# Fitting a minibinder to the acetylase RimI

The binder covers a mixed surface on the ribosomal protein S18 acetylase RimI from Flavobacteriales, where aromatic side chains and exposed backbone lie alongside a helix bearing acidic and hydrophobic residues. The 72-residue minibinder meets it with an N-terminal loop and several strands.

Target sequence: MNIRPYKKKDHAACMGIIKSNTPEFFAMDEVPLFEEWLIAQEKGLLAHDVSEKEYYFVLEEDDNVLGCAGYLLVKNSNEIFLSWGMVNRKFQKLGYGKKLLEYRFKSISQNYPDKKIALATTQDIAPFFEKYGFKTTNIKPKFYSESLDRYEMEK

Starting binder sequence: MVFSERLGIPADRLLFQFRKEWKDENGTEYVITIFVFRNSDGSITVEIIILIRDDPNSLDWEIYKFTIKIPQ

The two are predicted to dock like this:
């Protein structure tokens, strides 16, 4: 198992990962938004106007990309947002989400030791982040779809 | 467990967020997402993302992104 920076060669695998989690955990329209995120990373461009810096990583095992996750630094802010973290649906409950989260915590601790960490996720995933000290600060019901609420969380 | 995260904006800066999806009479799908937030200099940013798909079996979405800054 290895976690490394995202590369253009990982594009198809990462698109497979989000599709494996759609529509159950991502809305259909988020799929093309994720592809725009990936293309920005490939070109060394920022996907979001709010960002000062963006980072993306993949988790691979036996030369298979099984997960991906990143974070961004918001312009003129004390906040880091975790971004586009996901694990292939077939490889759930094997600890890969935990490994990706811990890798990002280490990277953030080294690069941005004094900044707050926040994220937006959905209702079924929020309990995972609560185990790592995140608290829900806002809930927007049915924000992504009829079955997917937006949970804003910070630690 | 699925492990998913999306773009966030600091809660003390986020003034308004909105998302809506619909289909028109021709079956064209629309999704609009809006975030309104305050910048550190007091100005307001409005981010608008519109996605349009004519064919529900297509992977091709038209994406329109607009950023509007409103001075303090």
């Amino acid at each position: 198992m290895n976690i490394r920076p995202y590369k253009k060669k990982d594009h198809a695998a990462c698109m497979g990962i989000i599709k494996s989690n759609t529509p159950e955990f991502f809305a259909m329209d988020e799929v093309p938004l994720f592809e725009e995120w990936l293309i920005a990373q490939e070109k060394g461009l920022l996907a979001h106007d709010v960002s000062e810096k963006e980072y993306y990583f993949v988790l691979e095992e036996d030369d298979n990309v099984l997960g991906c996750a990143g974070y961004l630094l918001v312009k003129n802010s004390n906040e880091i947002f975790l971004s586009w973290g996901m694990v292939n649906r077939k490889f759930q409950k094997l600890g890969y989400g935990k490994k990706l989260l811990e890798y990002r915590f280490k990277s953030i601790s080294q690069n941005y030791p004094d900044k707050k960490i926040a994220l937006a996720t959905t209702q079924d995933i929020a309990p995972f982040f609560e185990k790592y000290g995140f608290k829900t600060t806002n809930i927007k019901p049915k924000f992504y779809s009829e079955s997917l609420d937006r949970y804003e969380m910070e630690k | 467990m699925v492990f998913s995260e999306r773009l966030g904006i600091p809660a003390d800066r986020l003034l308004f967020q909105f998302r809506k999806e619909w289909k028109d009479e021709n079956g064209t799908e629309y999704v609009i997402t809006i975030f309104v937030f305050r910048n550190s200099d007091g100005s307001i940013t409005v981010e608008i993302i519109i996605l349009i798909r004519d064919d529900p079996n297509s992977l091709d979405w038209e994406i329109y992104k607009f950023t509007i800054k409103i001075p303090q």

All structures and effects here come from comparing computed models, and none is measured. Each variant makes one or more swaps in the running best, which is initially the starting binder.

## 1. V31T

Q: What does V31T do in the binder's second strand?

A: Predicted binding is about the same. Valine rests against target D29, whereas the similarly sized, more polar threonine only grazes it. The starting binder stays.

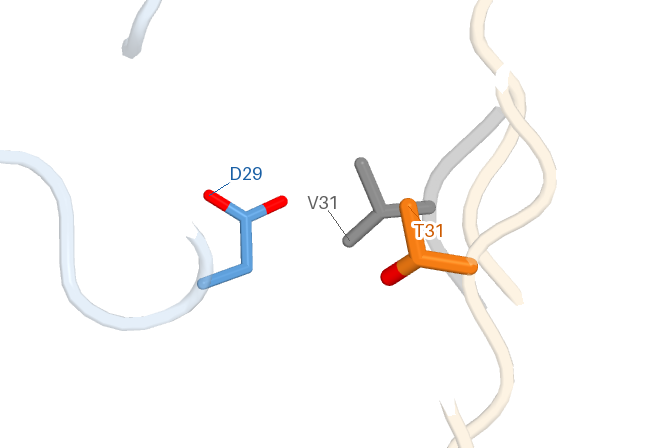
V31T beside target D29, with the old side chain gray, the new one orange and target residues blue. In every panel, a dashed line is a polar contact in that particular model; the text follows the consensus of the predictions, so the two can differ.

## 2. M1N and I63L

Q: How do M1N at the N-terminus and I63L in the fourth strand fare?

A: They leave predicted binding essentially unchanged and are dropped. Asparagine touches target F128 as methionine does, while leucine keeps target E36 and adds L33 without evident benefit.

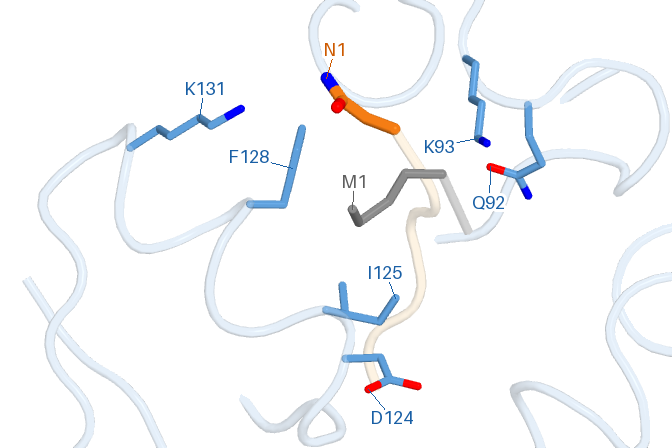
M1N near target Q92, K93 and F128.

## 3. E47Y and R53W

Q: What follows from E47Y and R53W in the third strand?

A: The variant is predicted to bind more tightly and becomes the running best. The original residues hardly reach the target, but tyrosine meets target L33 and tryptophan meets target M28. Covering these hydrophobic side chains plausibly helps, though neither swap is tested alone.

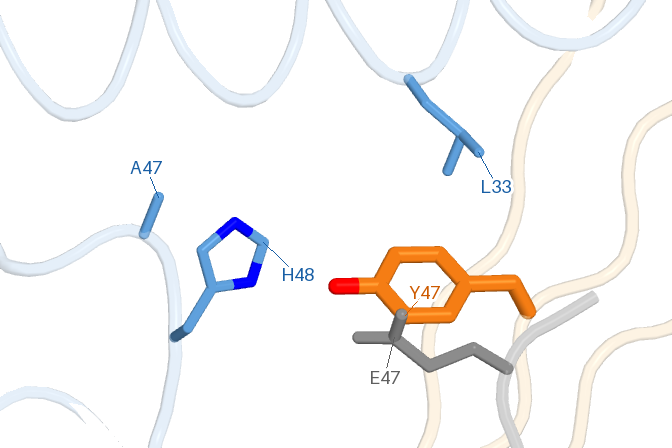
E47Y near target L33, A47 and H48, with the old binder laid onto the new pose.

## 4. R19E and N39L

Q: How does the binder respond to the strand swaps R19E and N39L?

A: It is predicted to bind more weakly. Binder R19 forms a salt bridge with target D29 and a hydrogen bond to the backbone of target Y144; glutamate finds no lasting partner. Position 39 shifts from target D49 to V50. The lost charge pairing is a likely contributor.

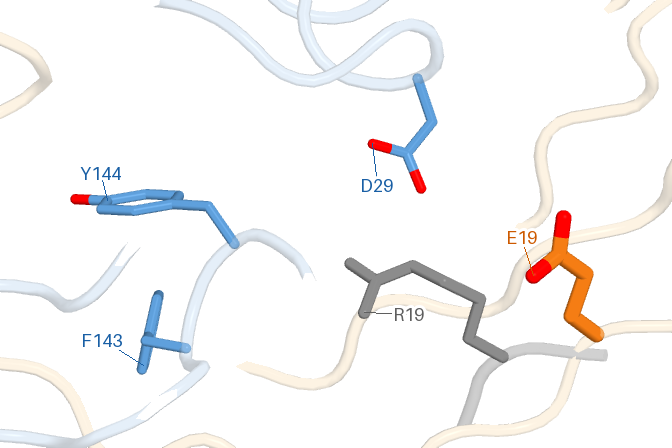
R19E with target D29, F143 and Y144.

## 5. S4N

Q: Does S4N in the N-terminal loop matter?

A: Modelled binding holds steady, and serine stays. Asparagine preserves the contact with target F26 and the backbone hydrogen bond to target T121, and also reaches target I125.

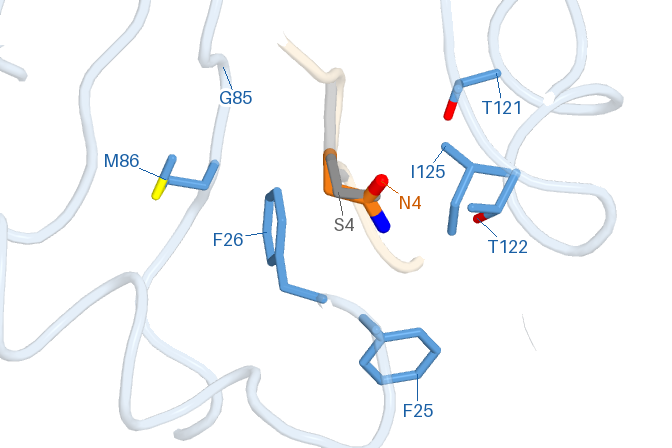
S4N among target F26, T121 and I125.

## 6. M1Q and R6K

Q: What happens with M1Q and R6K in the same loop?

A: Tighter binding is predicted, and both swaps carry forward. Glutamine gives up target F128 in this model. Lysine reproduces arginine's interactions, including the salt bridge to target E30 and contacts with target F26, A120 and Y144, so the contacts do not explain the gain.

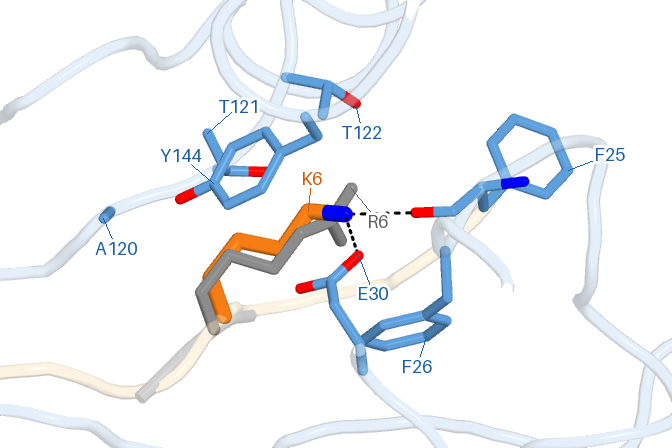
R6K among target F26, E30, A120 and Y144.

## 7. V2I and S4R

Q: What comes of enlarging two loop residues with V2I and S4R?

A: This variant is predicted to bind much more weakly. Isoleucine keeps target F25 and I125 but loses Q92. Arginine adds contacts, including a hydrogen bond to target N21, yet its bulk and charge may sit poorly beside target F25 and F26.

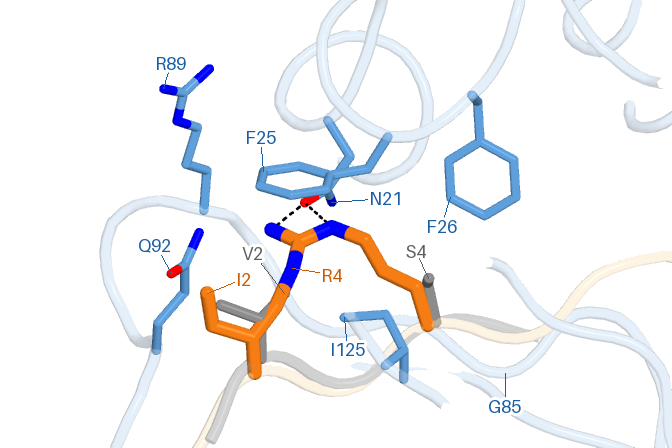
S4R and V2I near target N21, F25, F26 and I125.

## 8. I49L

Q: What is the effect of I49L in the third strand?

A: Predicted binding weakens. Both isomers lie against target P32 and L33, but binder E5 loses its hydrogen bond to target S83, and binder I63 leaves target P32. The different branching may subtly alter how the binder sits.

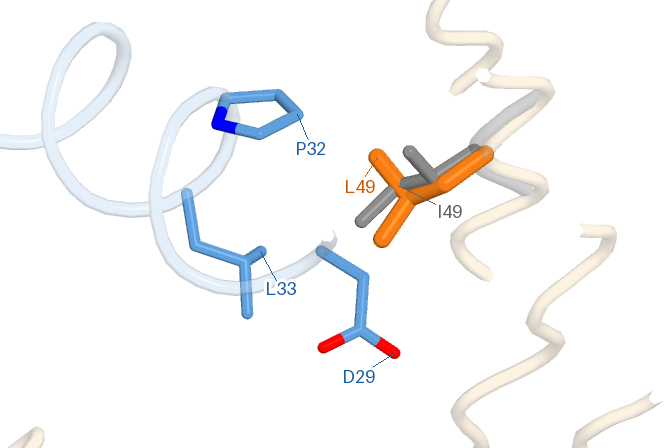
I49L beside target D29, P32 and L33.

## 9. Q1N and V2I

Q: How do Q1N and V2I behave at the start of the chain?

A: No appreciable change is predicted, and neither is kept. Asparagine touches target F128, and isoleucine adds target K93 to valine's partners. This tolerance points to S4R as the likelier problem in variant 7.

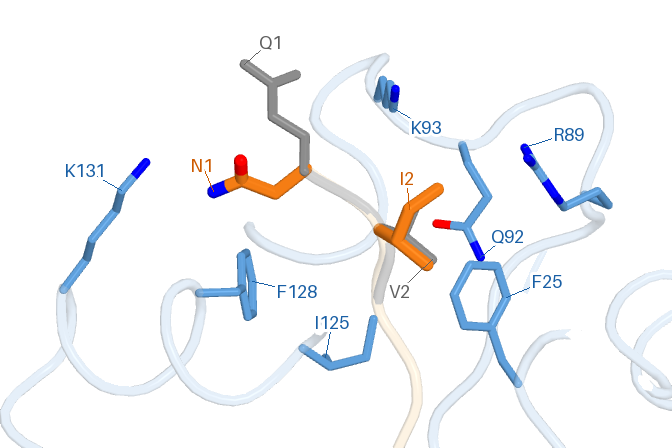
V2I and Q1N near target F25, K93 and F128.

## 10. I9R

Q: What does adding a charge to the loop with I9R do?

A: The binder is expected to bind more weakly. Isoleucine's hydrophobic contact with target V50 gives way to a backbone hydrogen bond with target R150. Binder K6 and G8 lose backbone bonds to target W84 and S83, respectively, suggesting a displaced loop.

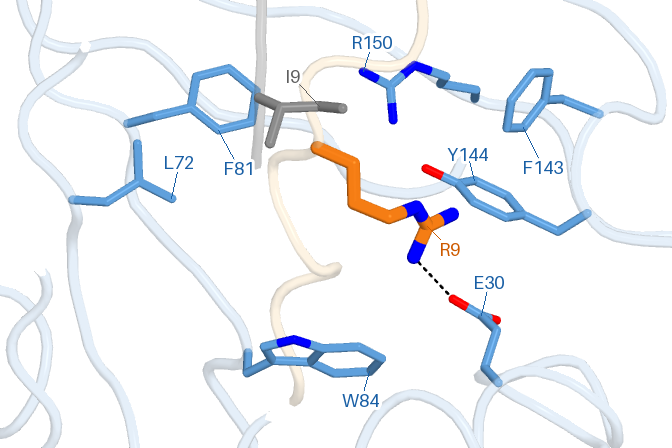
I9R near target F81, W84 and R150.

## 11. E5A and L14P

Q: Where do the loop swaps E5A and L14P lead?

A: Predicted binding is far weaker. Alanine still pairs with the target backbone, but lacks the carboxylate that bridges to target R104 and hydrogen-bonds to target S83 and G85. Proline loses leucine's contact with target F143. Either loss could contribute.

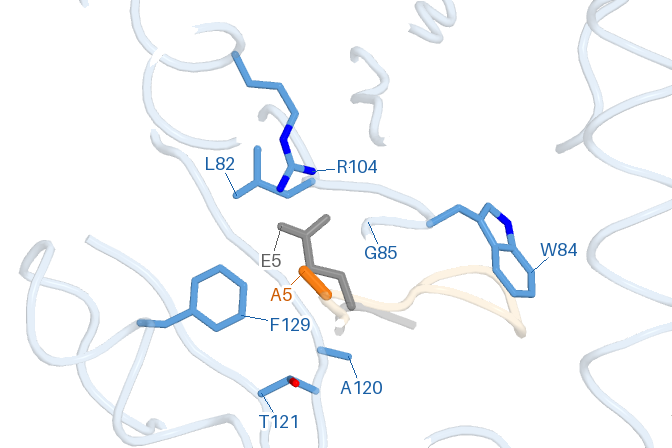
E5A among target W84, G85 and R104.

## 12. S4R and K6R

Q: What if S4R and K6R place two arginines in the loop?

A: The pair is predicted to bind much more weakly. Position 6 keeps its partners, while binder R4 again reaches target N21 and F25. The resemblance to variant 7 strengthens the suspicion that arginine is a poor fit at position 4.

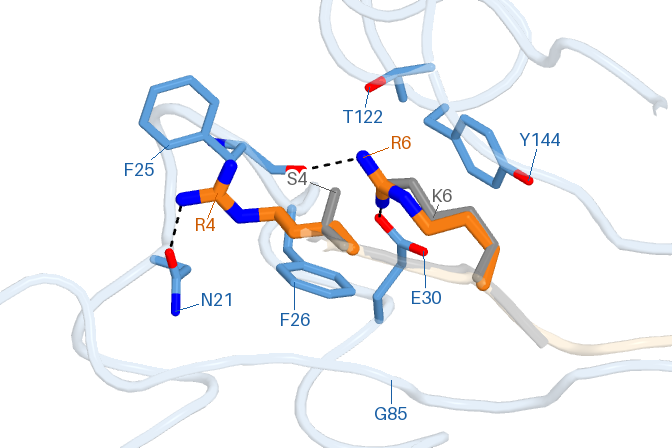
K6R and S4R near target N21, F25, F26 and E30.

## 13. K6E and P10I

Q: How does the loop take K6E with P10I?

A: Modelled binding falls sharply. Glutamate forfeits lysine's salt bridge, aromatic contacts and backbone bonds, plausibly because target E30 repels it. Isoleucine also loses proline's hold on target V74 and F81, so the effects cannot be separated.

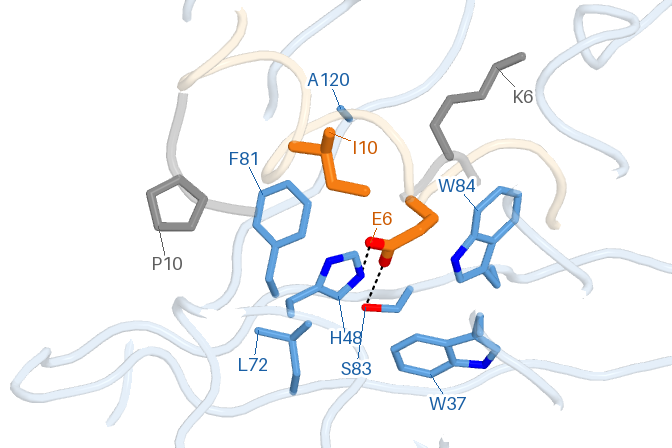
K6E and P10I near target F81, S83, W84 and A120.

## 14. S4E and K6G

Q: What results from combining S4E and K6G?

A: Weaker binding is predicted. Glycine retains almost nothing of lysine's interactions. Binder E4 takes up target R104 and G85, normally the partners of binder E5, and binder V2 moves to target G97 and F128. The loop appears to slip by one residue, perhaps cushioning the loss.

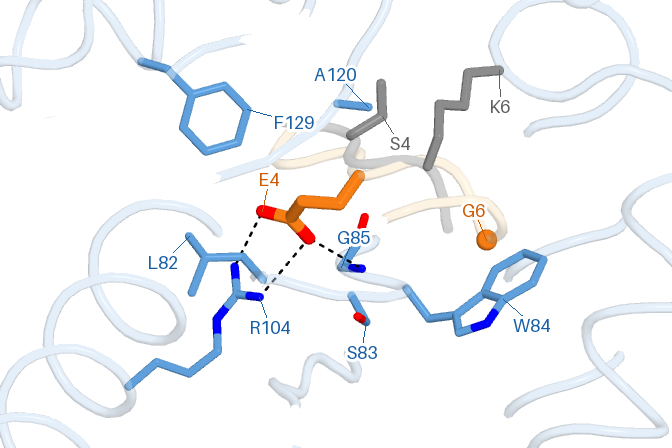
S4E and K6G near target W84, G85 and R104, with the old binder laid onto the new pose.

## 15. P10W and N39Y

Q: What do the aromatic swaps P10W and N39Y bring?

A: The variant is expected to bind far more weakly. Tryptophan lies against target L33 instead of V74 and F81, and tyrosine loses asparagine's contact with target D49. Backbone bonds to target S83 and W84 also disappear, suggesting that the loop rearranges around the added bulk.

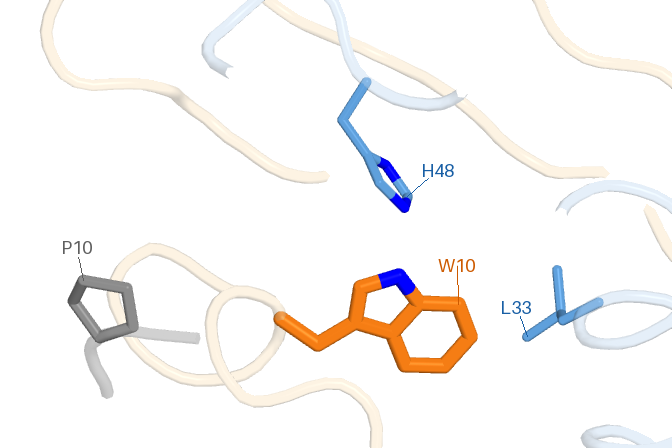
P10W near target L33 and H48, with the old binder laid onto the new pose.

## 16. E5W and G8S

Q: How do E5W and G8S affect the loop's fit?

A: Much weaker binding is predicted. Tryptophan touches target W84, L101 and F129 but cannot form glutamate's salt bridge to target R104. Serine hydrogen-bonds to target L82 and S83, while binder F3 loses target G85 and M86. The new contacts apparently cannot replace the old arrangement.

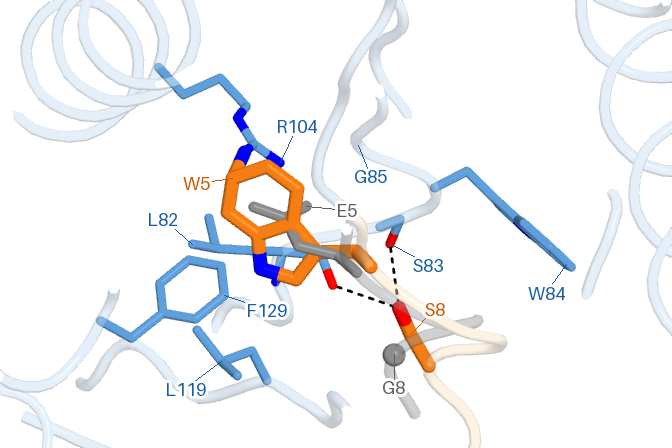
E5W and G8S among target S83, W84, R104 and F129.

## 17. V31M

Q: What does V31M do in the second strand?

A: The variant is predicted to bind more tightly and becomes the running best. Valine by now has no stable target contact, whereas methionine reaches target D29, and binder R13 gains a salt bridge to target D49. Extra length may supply what threonine lacks in variant 1.

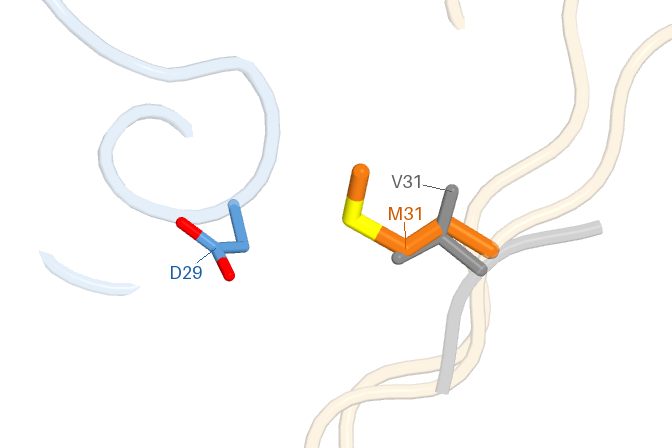
V31M beside target D29.

## 18. K6R

Q: What does K6R do on its own?

A: Predicted binding weakens, so lysine stays. Arginine keeps the salt bridge to target E30 and the backbone bonds but no longer nestles against target A120, and binder I9 loses target V50. Lysine's smaller charged tip may fit this site better.

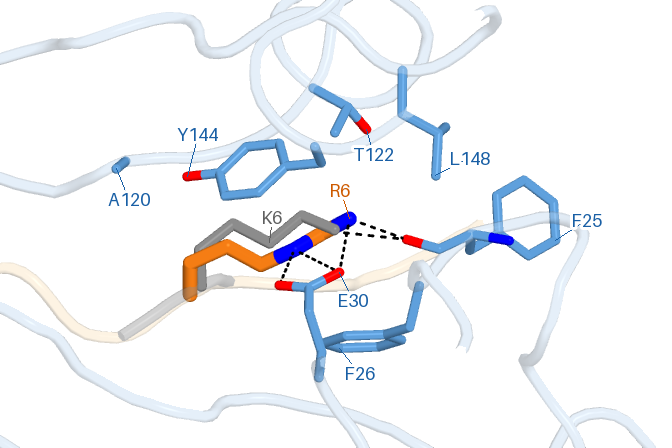
K6R among target F26, E30, A120 and Y144.

## The final design

The best design is variant 17, carrying M1Q, R6K, V31M, E47Y and R53W. It is predicted to bind much more tightly than the starting binder, and its interface is modelled with confidence.

Final binder sequence: QVFSEKLGIPADRLLFQFRKEWKDENGTEYMITIFVFRNSDGSITVYIIILIWDDPNSLDWEIYKFTIKIPQ

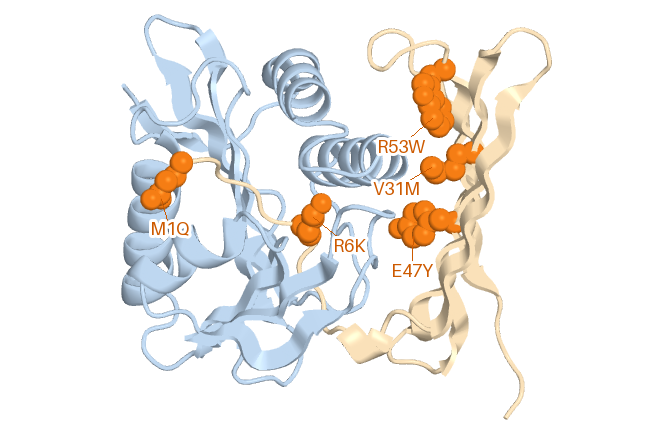
The final complex, with the target pale blue, the binder pale orange and side chains that differ from the start as orange spheres.

## What RimI wants from a binder

The predictions favor an N-terminal loop that pairs with the target backbone and presents two opposite charges: binder E5 toward target R104, and binder K6, in preference to arginine, toward target E30. Binder F3, never swapped, sits among target L100, F128 and F129. Around these, the models favor a small polar residue at position 4, isoleucine over arginine at 9, and glycine and proline at 8 and 10, though the last two are only changed in pairs.

On the strands, they favor binder R19 and M31 beside target D29, isoleucine at 49 against target P32 and L33, and the aromatic pair Y47 and W53 over target L33 and M28.

Variants that remove or reverse the paired charges, or put arginine at 4 or tryptophan at 5 or 10, are all predicted to bind more weakly, even when they add new contacts.